Mutating a nanobody against a Roadblock/LAMTOR2 domain protein

The target was a Roadblock/LAMTOR2 domain-containing protein from the TACK group.

Target sequence: MAIDYEFIYTFSEELLNLDSSLRWIGISNKYGVLINVEQREGLKPLMSEEESEEYAAAAVSRYRTRVKFQSKIGKLNYAVGRYENVTRITVPISNDYFLLLTIDKEKNYDDLINKMIIPFITKNRNKFHFENLND

Starting nanobody, numbered sequentially along the chain: QVQLQESGGGLVQPGGSLRLSCAASGSIFSIIAMGWYRQDPGKGRELVALIEGSGRLRYAGSVKGRFTISRDNAKNTVYLEMSSLKPEDTAVYYCNALIVVRSGRLDDFWGQGTQVTVSS

The two are predicted to dock like this:
Amino acid sequence: MAIDYEFIYTFSEELLNLDSSLRWIGISNKYGVLINVEQREGLKPLMSEEESEEYAAAAVSRYRTRVKFQSKIGKLNYAVGRYENVTRITVPISNDYFLLLTIDKEKNYDDLINKMIIPFITKNRNKFHFENLND
Amino acid sequence: QVQLQESGGGLVQPGGSLRLSCAASGSIFSIIAMGWYRQDPGKGRELVALIEGSGRLRYAGSVKGRFTISRDNAKNTVYLEMSSLKPEDTAVYYCNALIVVRSGRLDDFWGQGTQVTVSS
């Protein structure tokens, strides 16, 4: 199932610009492989490329663990790791793609996610499931 | 057009070794990740080994220490060295590559699958 790679870049850039508290965003497939990364200009990366790949793999693995019990405790809307210096968030885009965020530690992440991020994902979700003509 | 060409499967006894290879060719702009998945009948495909963009290696826990993935970047080819094979390793093994093609589309490409059978 193909996806327009230019769309991935424009989605990522627009998403990063939704709020100044967004420091880093990554898009991962269902296997935890990063397909795109955007970082706010002027910030020193907190993690290397290899560390970011490890983070994405771990985030998707944690998601699979958390959804094992959805029939008992309901659907997972997003997951939060609150660190001393940043907040890290995982938001499912679909069954096949995940959004990974690093945001400023002081940001009210619940408002950001529910009022800005999820609506943006919802508006664009069908472009992640787009089936194209043969390449 | 992108194609993945797999080779190296077959029948071996427990404790034996096999080497799988997979070469990607065609209108490739970039390879984001490349590796191997396997599938038991009636189940989904499971990761076996993967090489990511940074060169980072990932292995399924059940194959760590027994399987080794490597890559020849000049040939867009990955290899899976399988040793100490067990009956539980019996499966169809699929090469997978996450590729941006020259037309600008990102897609998963899959090999045809090669049977590995570990049986006495």

Every structure and every change in binding described here was computed rather than measured.

The first variant combined E52->K, L98->I and R105->L. Binder E52 sat against the like-charged target E53, binder L98 grazed target N29, V33 and I35, and binder R105 touched target A2 and formed a salt bridge with target D135. Computed against the starting sequence, the result was flat for binding, so the start remained the working design. K52 gained a salt bridge to target E53, I98 packed against target V33 and I35, and L105 met target A2 and D4. Losing the D135 bridge and binder S54's hydrogen bonds to target E53 may have offset these gains.

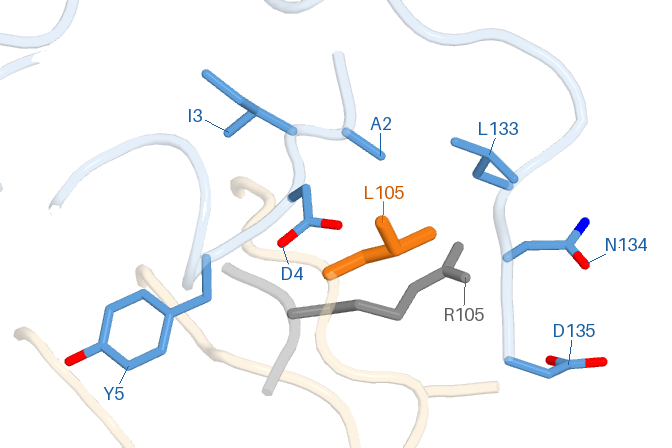
R105->L near target A2, D4 and D135, with the old side chain gray, the new one orange and target residues blue. Throughout, dashed lines are the polar contacts of just the one model drawn; the text counts only contacts that most of the models share.

Next came G53->M, L98->D and L106->F. Binder G53 hydrogen-bonded through its backbone to target E53, and L98 lay near target V33. Binder L106 paired backbones with target I3 and rested on target Y5, I8 and I35. With these mutations, the binder was predicted to bind far worse. No reliable pose emerged, though a carboxylate beside hydrophobic residues or crowding by the larger side chains could have been responsible.

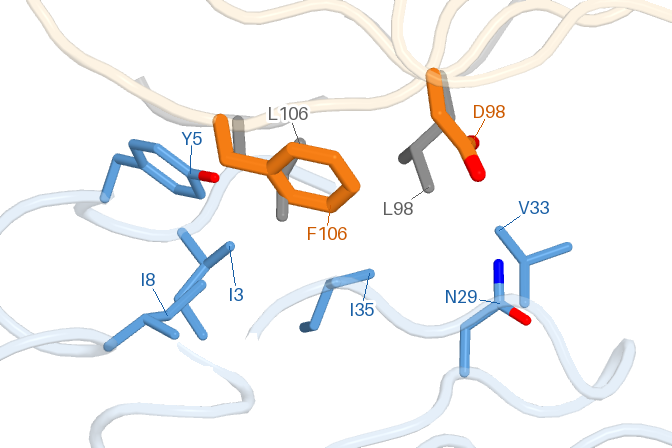
L106->F and L98->D laid onto the earlier pose, near target Y5, I8, V33 and I35.

Another variant carried L50->H, E52->D and R56->K, all in CDR2. L50 brushed target V33, E52 faced target E53, and R56 lay along target E50, E53 and E54. The binder ended up far worse in predicted binding. It could not be placed with confidence, so contacts offered no explanation.

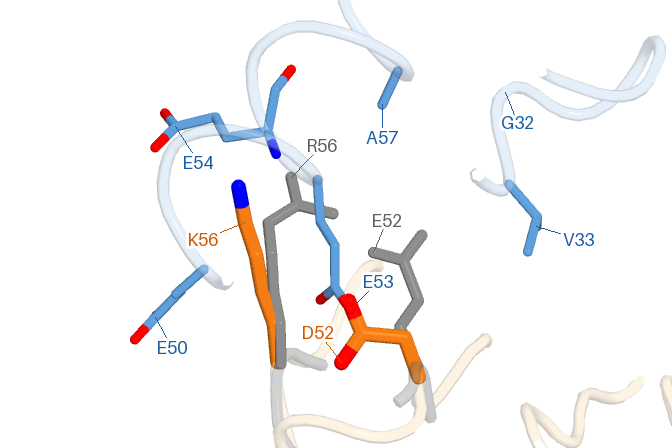
R56->K and E52->D overlaid on the earlier pose, near target E50, E53 and E54.

E52->K and R105->L then returned alongside R56->I, replacing the residues that met target E53, target A2 and D135, and the target's acidic helix, respectively. The computed effect was positive for binding, and this became the working design. K52 bridged to target E53 and hydrogen-bonded to the backbone of target L34, turning likely repulsion into attraction. I56 packed on target E49, E50 and E53, and L105 on target A2, D4, F130 and L133. Comparison with the first variant suggested that I56 mattered, although the two also differed at position 98.

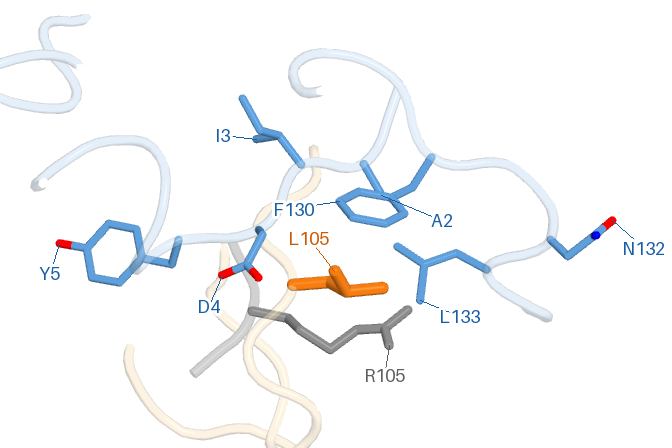
R105->L with target A2, D4, F130 and L133.

I56->T and D107->E altered the binder's contact with target E49, E50 and E53 and a CDR3 residue touching target A2 and L133. With both made, the binder was expected to bind about equally well, and neither was kept. T56 hydrogen-bonded to target E49 but left target E53, perhaps an even trade, while E107 still touched target A2.

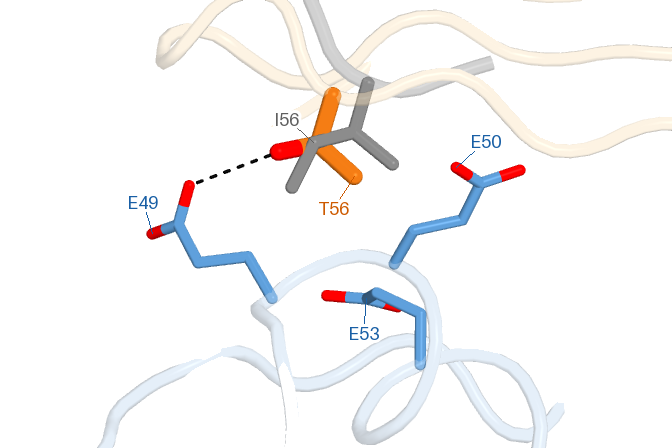
I56->T with target E49, E50 and E53.

K52->G was paired with F109->K. Binder K52 engaged target E53 and L34, whereas F109 only skimmed target D135. The binder came out binding far worse in the model. Neither new residue held a steady contact. Loss of the lysine's salt bridge and hydrogen bond seemed the likelier cause, though it was not tested alone.

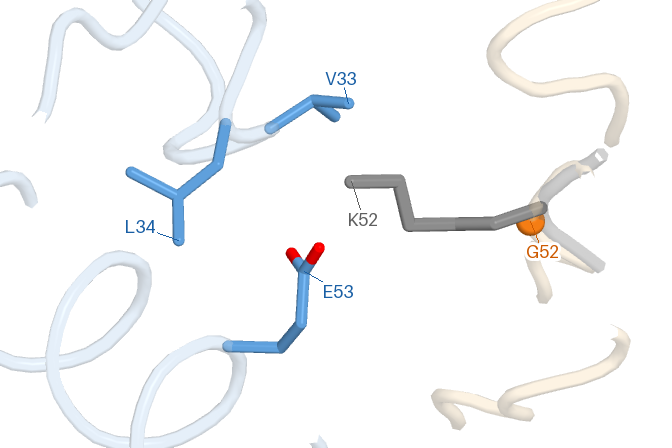
K52->G with target V33, L34 and E53.

R58->I and L105->K followed. R58 leaned on target E53, and L105 on target A2, D4, F130 and L133. Against the working design, computed binding was level, and the pair was set aside. I58 preserved the contact with target E53, while K105 hardly reached the target, suggesting that the leucine's packing was dispensable.

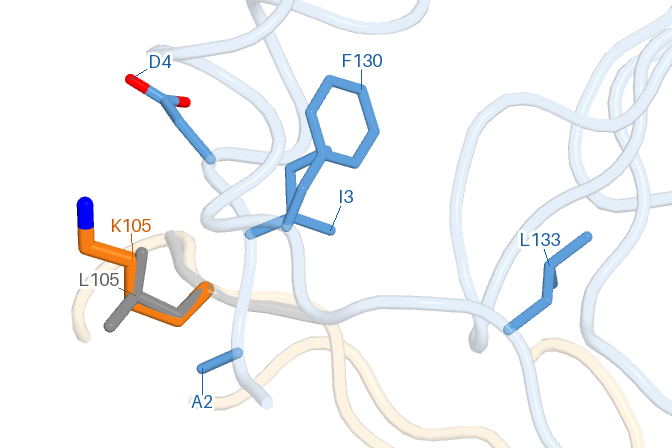
L105->K with target A2, D4, F130 and L133.

The next variant made I32->E, I56->A and L106->P. I32 touched target Y5, I56 the acidic helix, and L106 target I3, Y5 and I35, with a backbone hydrogen bond to I3. Once these were made, the binder was predicted to bind much worse. There was no dependable pose to inspect. Proline lacks an amide hydrogen and restricts the backbone, so it may have disrupted the pairing, but the other mutations also removed hydrophobic bulk.

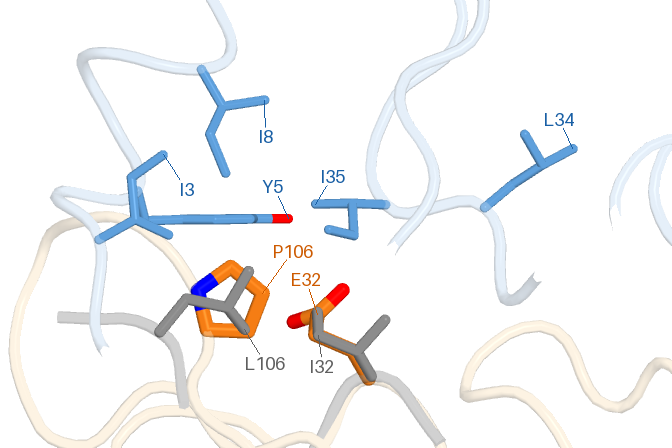
L106->P and I32->E laid onto the earlier pose, near target I3, Y5 and I35.

I56->R and L98->F replaced residues resting on the target's acidic helix and on target V33, respectively. The binder ended up with far weaker predicted binding. Yet R56 formed a salt bridge with target E49, and F98 reached target N29 and I35. Binder K52 lost its packing on target E53, hinting at a disturbed fit, but the contacts did not fully explain so large a drop.

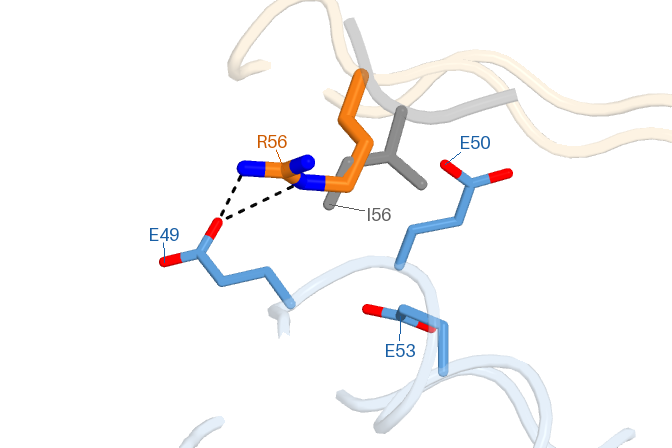
I56->R with target E49, E50 and E53.

I32->L and L57->M changed one residue lying on target Y5 and another just within reach of target E50. The computed outcome was neutral for binding, and the working design stood. L32 still met target Y5, as might be expected of a similar aliphatic side chain, and M57 made no lasting contact.

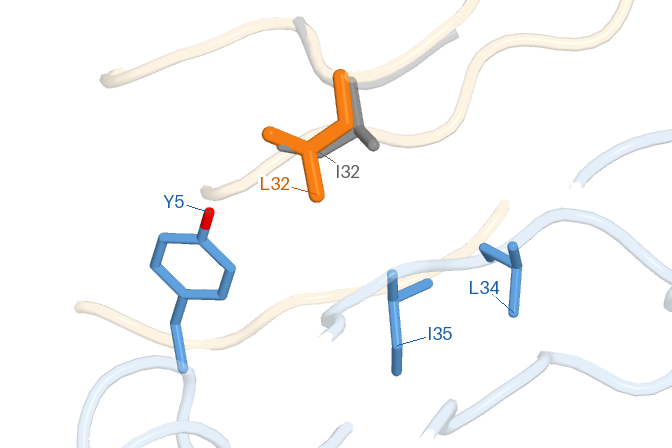
I32->L with target Y5, L34 and I35.

K52->W and I56->H put rings where lysine had bonded to target E53 and L34 and isoleucine had covered target E49, E50 and E53. With this pair, the binder was expected to bind far worse. W52 packed on target V33 and E53 without either of the lysine's polar bonds. H56 hydrogen-bonded to target E49, apparently too little to compensate.

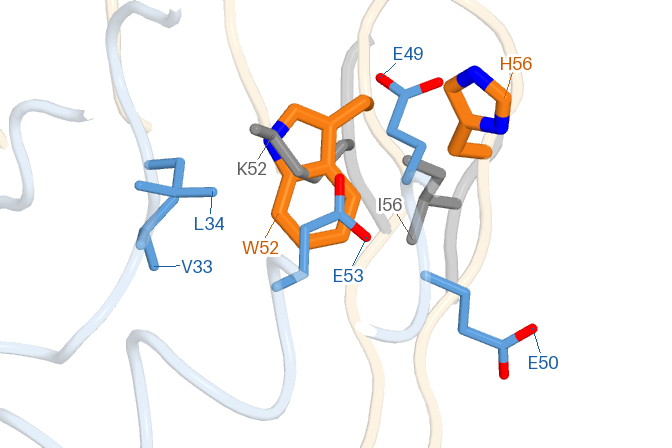
K52->W and I56->H with target V33, L34, E49 and E53.

K52->R and L98->K changed the partner of target E53 and L34 and a residue packed against target V33. The binder turned out much weaker in modelled binding. Its pose was uncertain. Arginine preserved the positive charge, so suspicion fell on placing K98 beside a hydrophobic surface, though the bulkier arginine might also have fitted poorly.

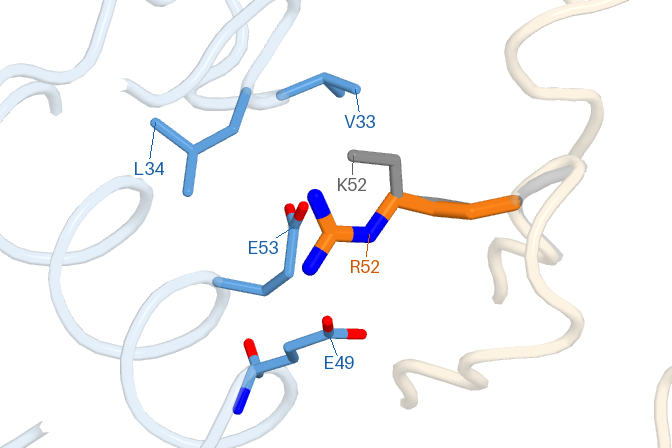
K52->R overlaid on the earlier pose, near target V33, L34 and E53.

I56->R and L105->R restored two original arginines, together with D107->Q. I56 lay on the acidic helix, while the contacts of both L105 and D107 included target A2 and L133. Computed against the working design, this was strongly negative for binding. R56 again bridged to target E49, R105 and Q107 touched only target A2, and binder R58 left target E53. Both variants restoring R56 had fared badly, suggesting that an opposite charge alone did not make a good fit there.

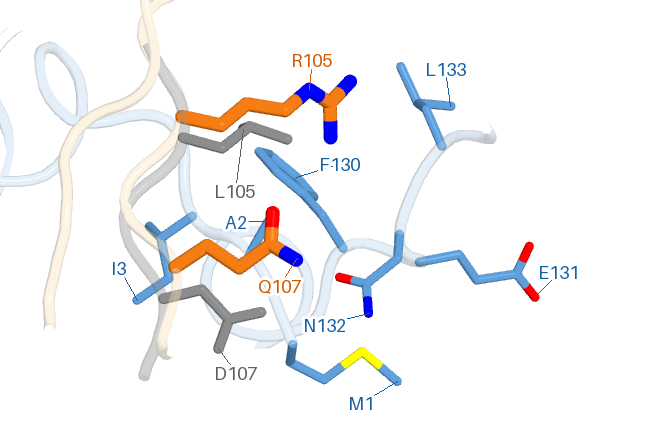
L105->R and D107->Q with target A2, F130 and L133.

F29->D and D108->E came next. Binder F29, in CDR1, had no steady contact, and D108 rested on target Y31. With both made, the binder was predicted to bind better, and they entered the working design. D29 also made no steady contact, E108 only grazed target N29 and Y31, and binder K52 added packing on target V33. These small shifts left the gain largely unexplained.

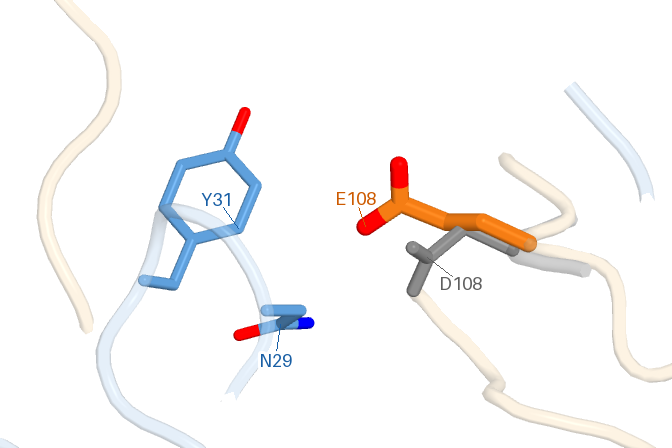
D108->E with target N29 and Y31.

L98->K was then combined with D107->L, at positions touching target V33 and A2, respectively. The binder ended up binding far worse in the prediction. No trustworthy pose was found, as with every variant carrying a charge at 98. A plausible reason was the cost of stripping water from a charged group beside nonpolar side chains.

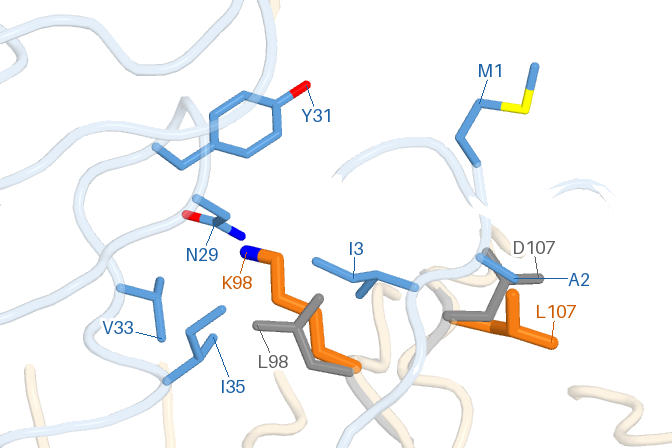
L98->K and D107->L laid onto the earlier pose, near target A2, V33 and I35.

L98->I and V101->T altered the binder's contact with target V33 and a CDR3 residue with no regular partner. The computed result was positive for binding, and both were carried forward. I98 packed on target V33 and I35, while T101 stayed unengaged. Binder L106 reached target I8, and binder D107 and E108 gained hydrogen bonds to target M1's backbone and target N29. Isoleucine's branching may have suited this patch, though it had brought no net gain among the first variant's mutations.

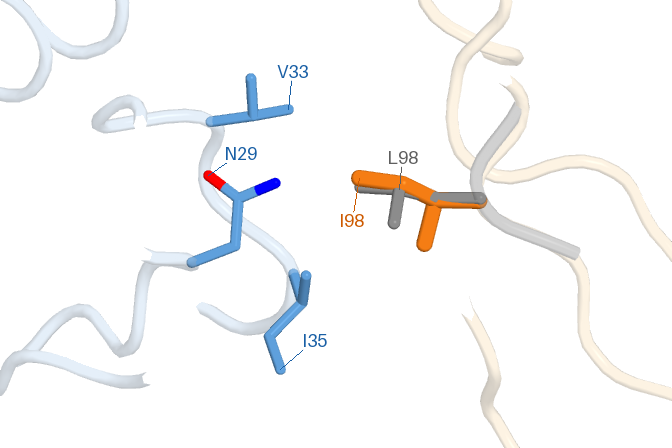
L98->I with target N29, V33 and I35.

I32->F and L106->Y introduced aromatic rings. I32 lightly touched target Y5, L34 and I35, and L106 sat among target Y5, I8 and I35. With these mutations, the binder was expected to bind much worse. F32 packed on target L34 and I35. Y106 kept the backbone bond to target I3, but both it and binder I98 lost target I35, and binder K52 lost target V33. The rings may have displaced neighboring contacts.

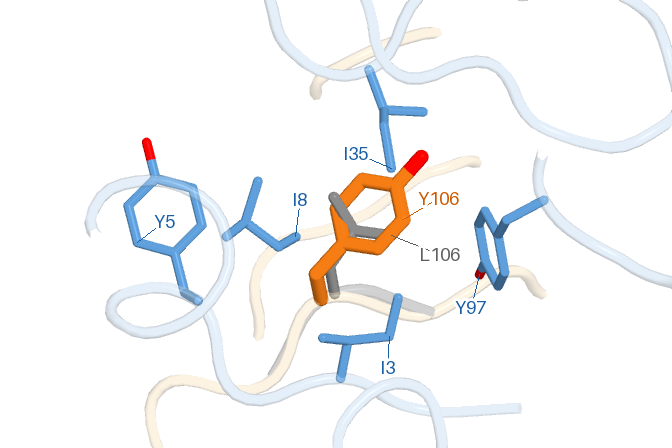
L106->Y with target I3, Y5, I8 and I35.

I56->L and L106->M replaced residues packed on target E49 and E50 and on target Y5, I8 and I35, respectively. The binder ended up binding about as well as before in the model, so neither was adopted. L56 added target E53, and M106 kept the leucine's contacts while reaching target Y97. Flexible methionine probably adapted to the site, but extra contacts brought no clear benefit.

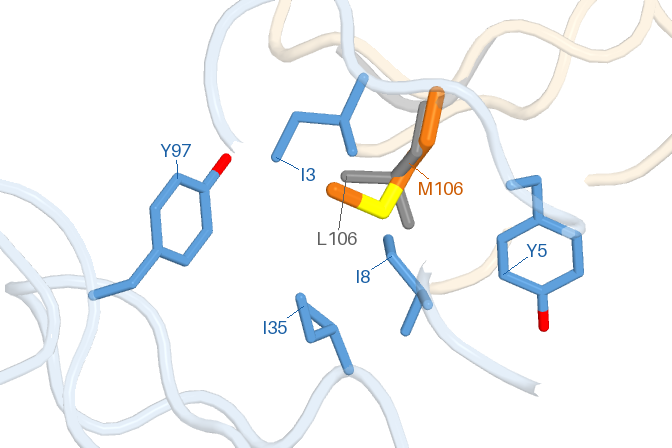
L106->M with target Y5, I8, I35 and Y97.

The best design overall carried F29->D, E52->K, R56->I, L98->I, V101->T, R105->L and D108->E. It was predicted to bind far better than the start, with a confidently modelled interface.

Final sequence: QVQLQESGGGLVQPGGSLRLSCAASGSIDSIIAMGWYRQDPGKGRELVALIKGSGILRYAGSVKGRFTISRDNAKNTVYLEMSSLKPEDTAVYYCNAIIVTRSGLLDEFWGQGTQVTVSS

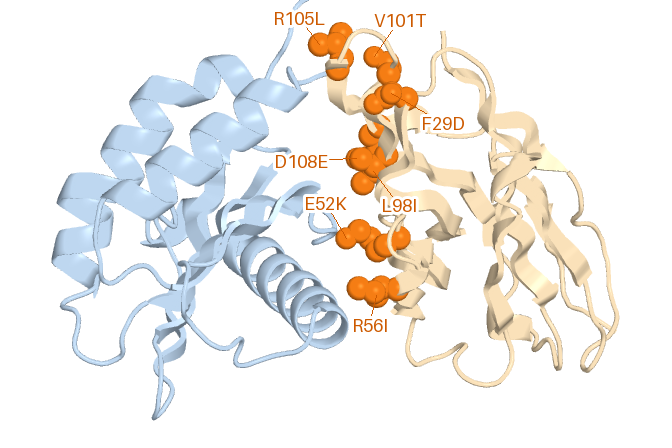
The final complex, with the target pale blue, the binder pale orange and side chains that differ from the start as orange spheres.

In CDR2, the predictions favored lysine at binder position 52, where it could reach both target E53 and the backbone of target L34. Variants with glycine, tryptophan, arginine or aspartate there fared badly, always alongside other mutations. At 56 they favored a medium-sized, uncharged side chain against the acidic helix, with isoleucine, leucine and threonine all acceptable.

In CDR3, they favored isoleucine or leucine at 98 beside target V33 and I35, and leucine or methionine at 106 against target Y5, I8 and I35. Binder G104 and L106 paired backbones with target Y5 and I3, while framework Y37 and W110 packed on target Y31. Binder positions 58 and 105 appeared more forgiving. The predictions argued against a charge at 98, proline at 106, restoring arginine at 56, and aromatic rings at 32, 98 or 106, where the target's hydrophobic patch seemed best matched by moderately sized nonpolar side chains.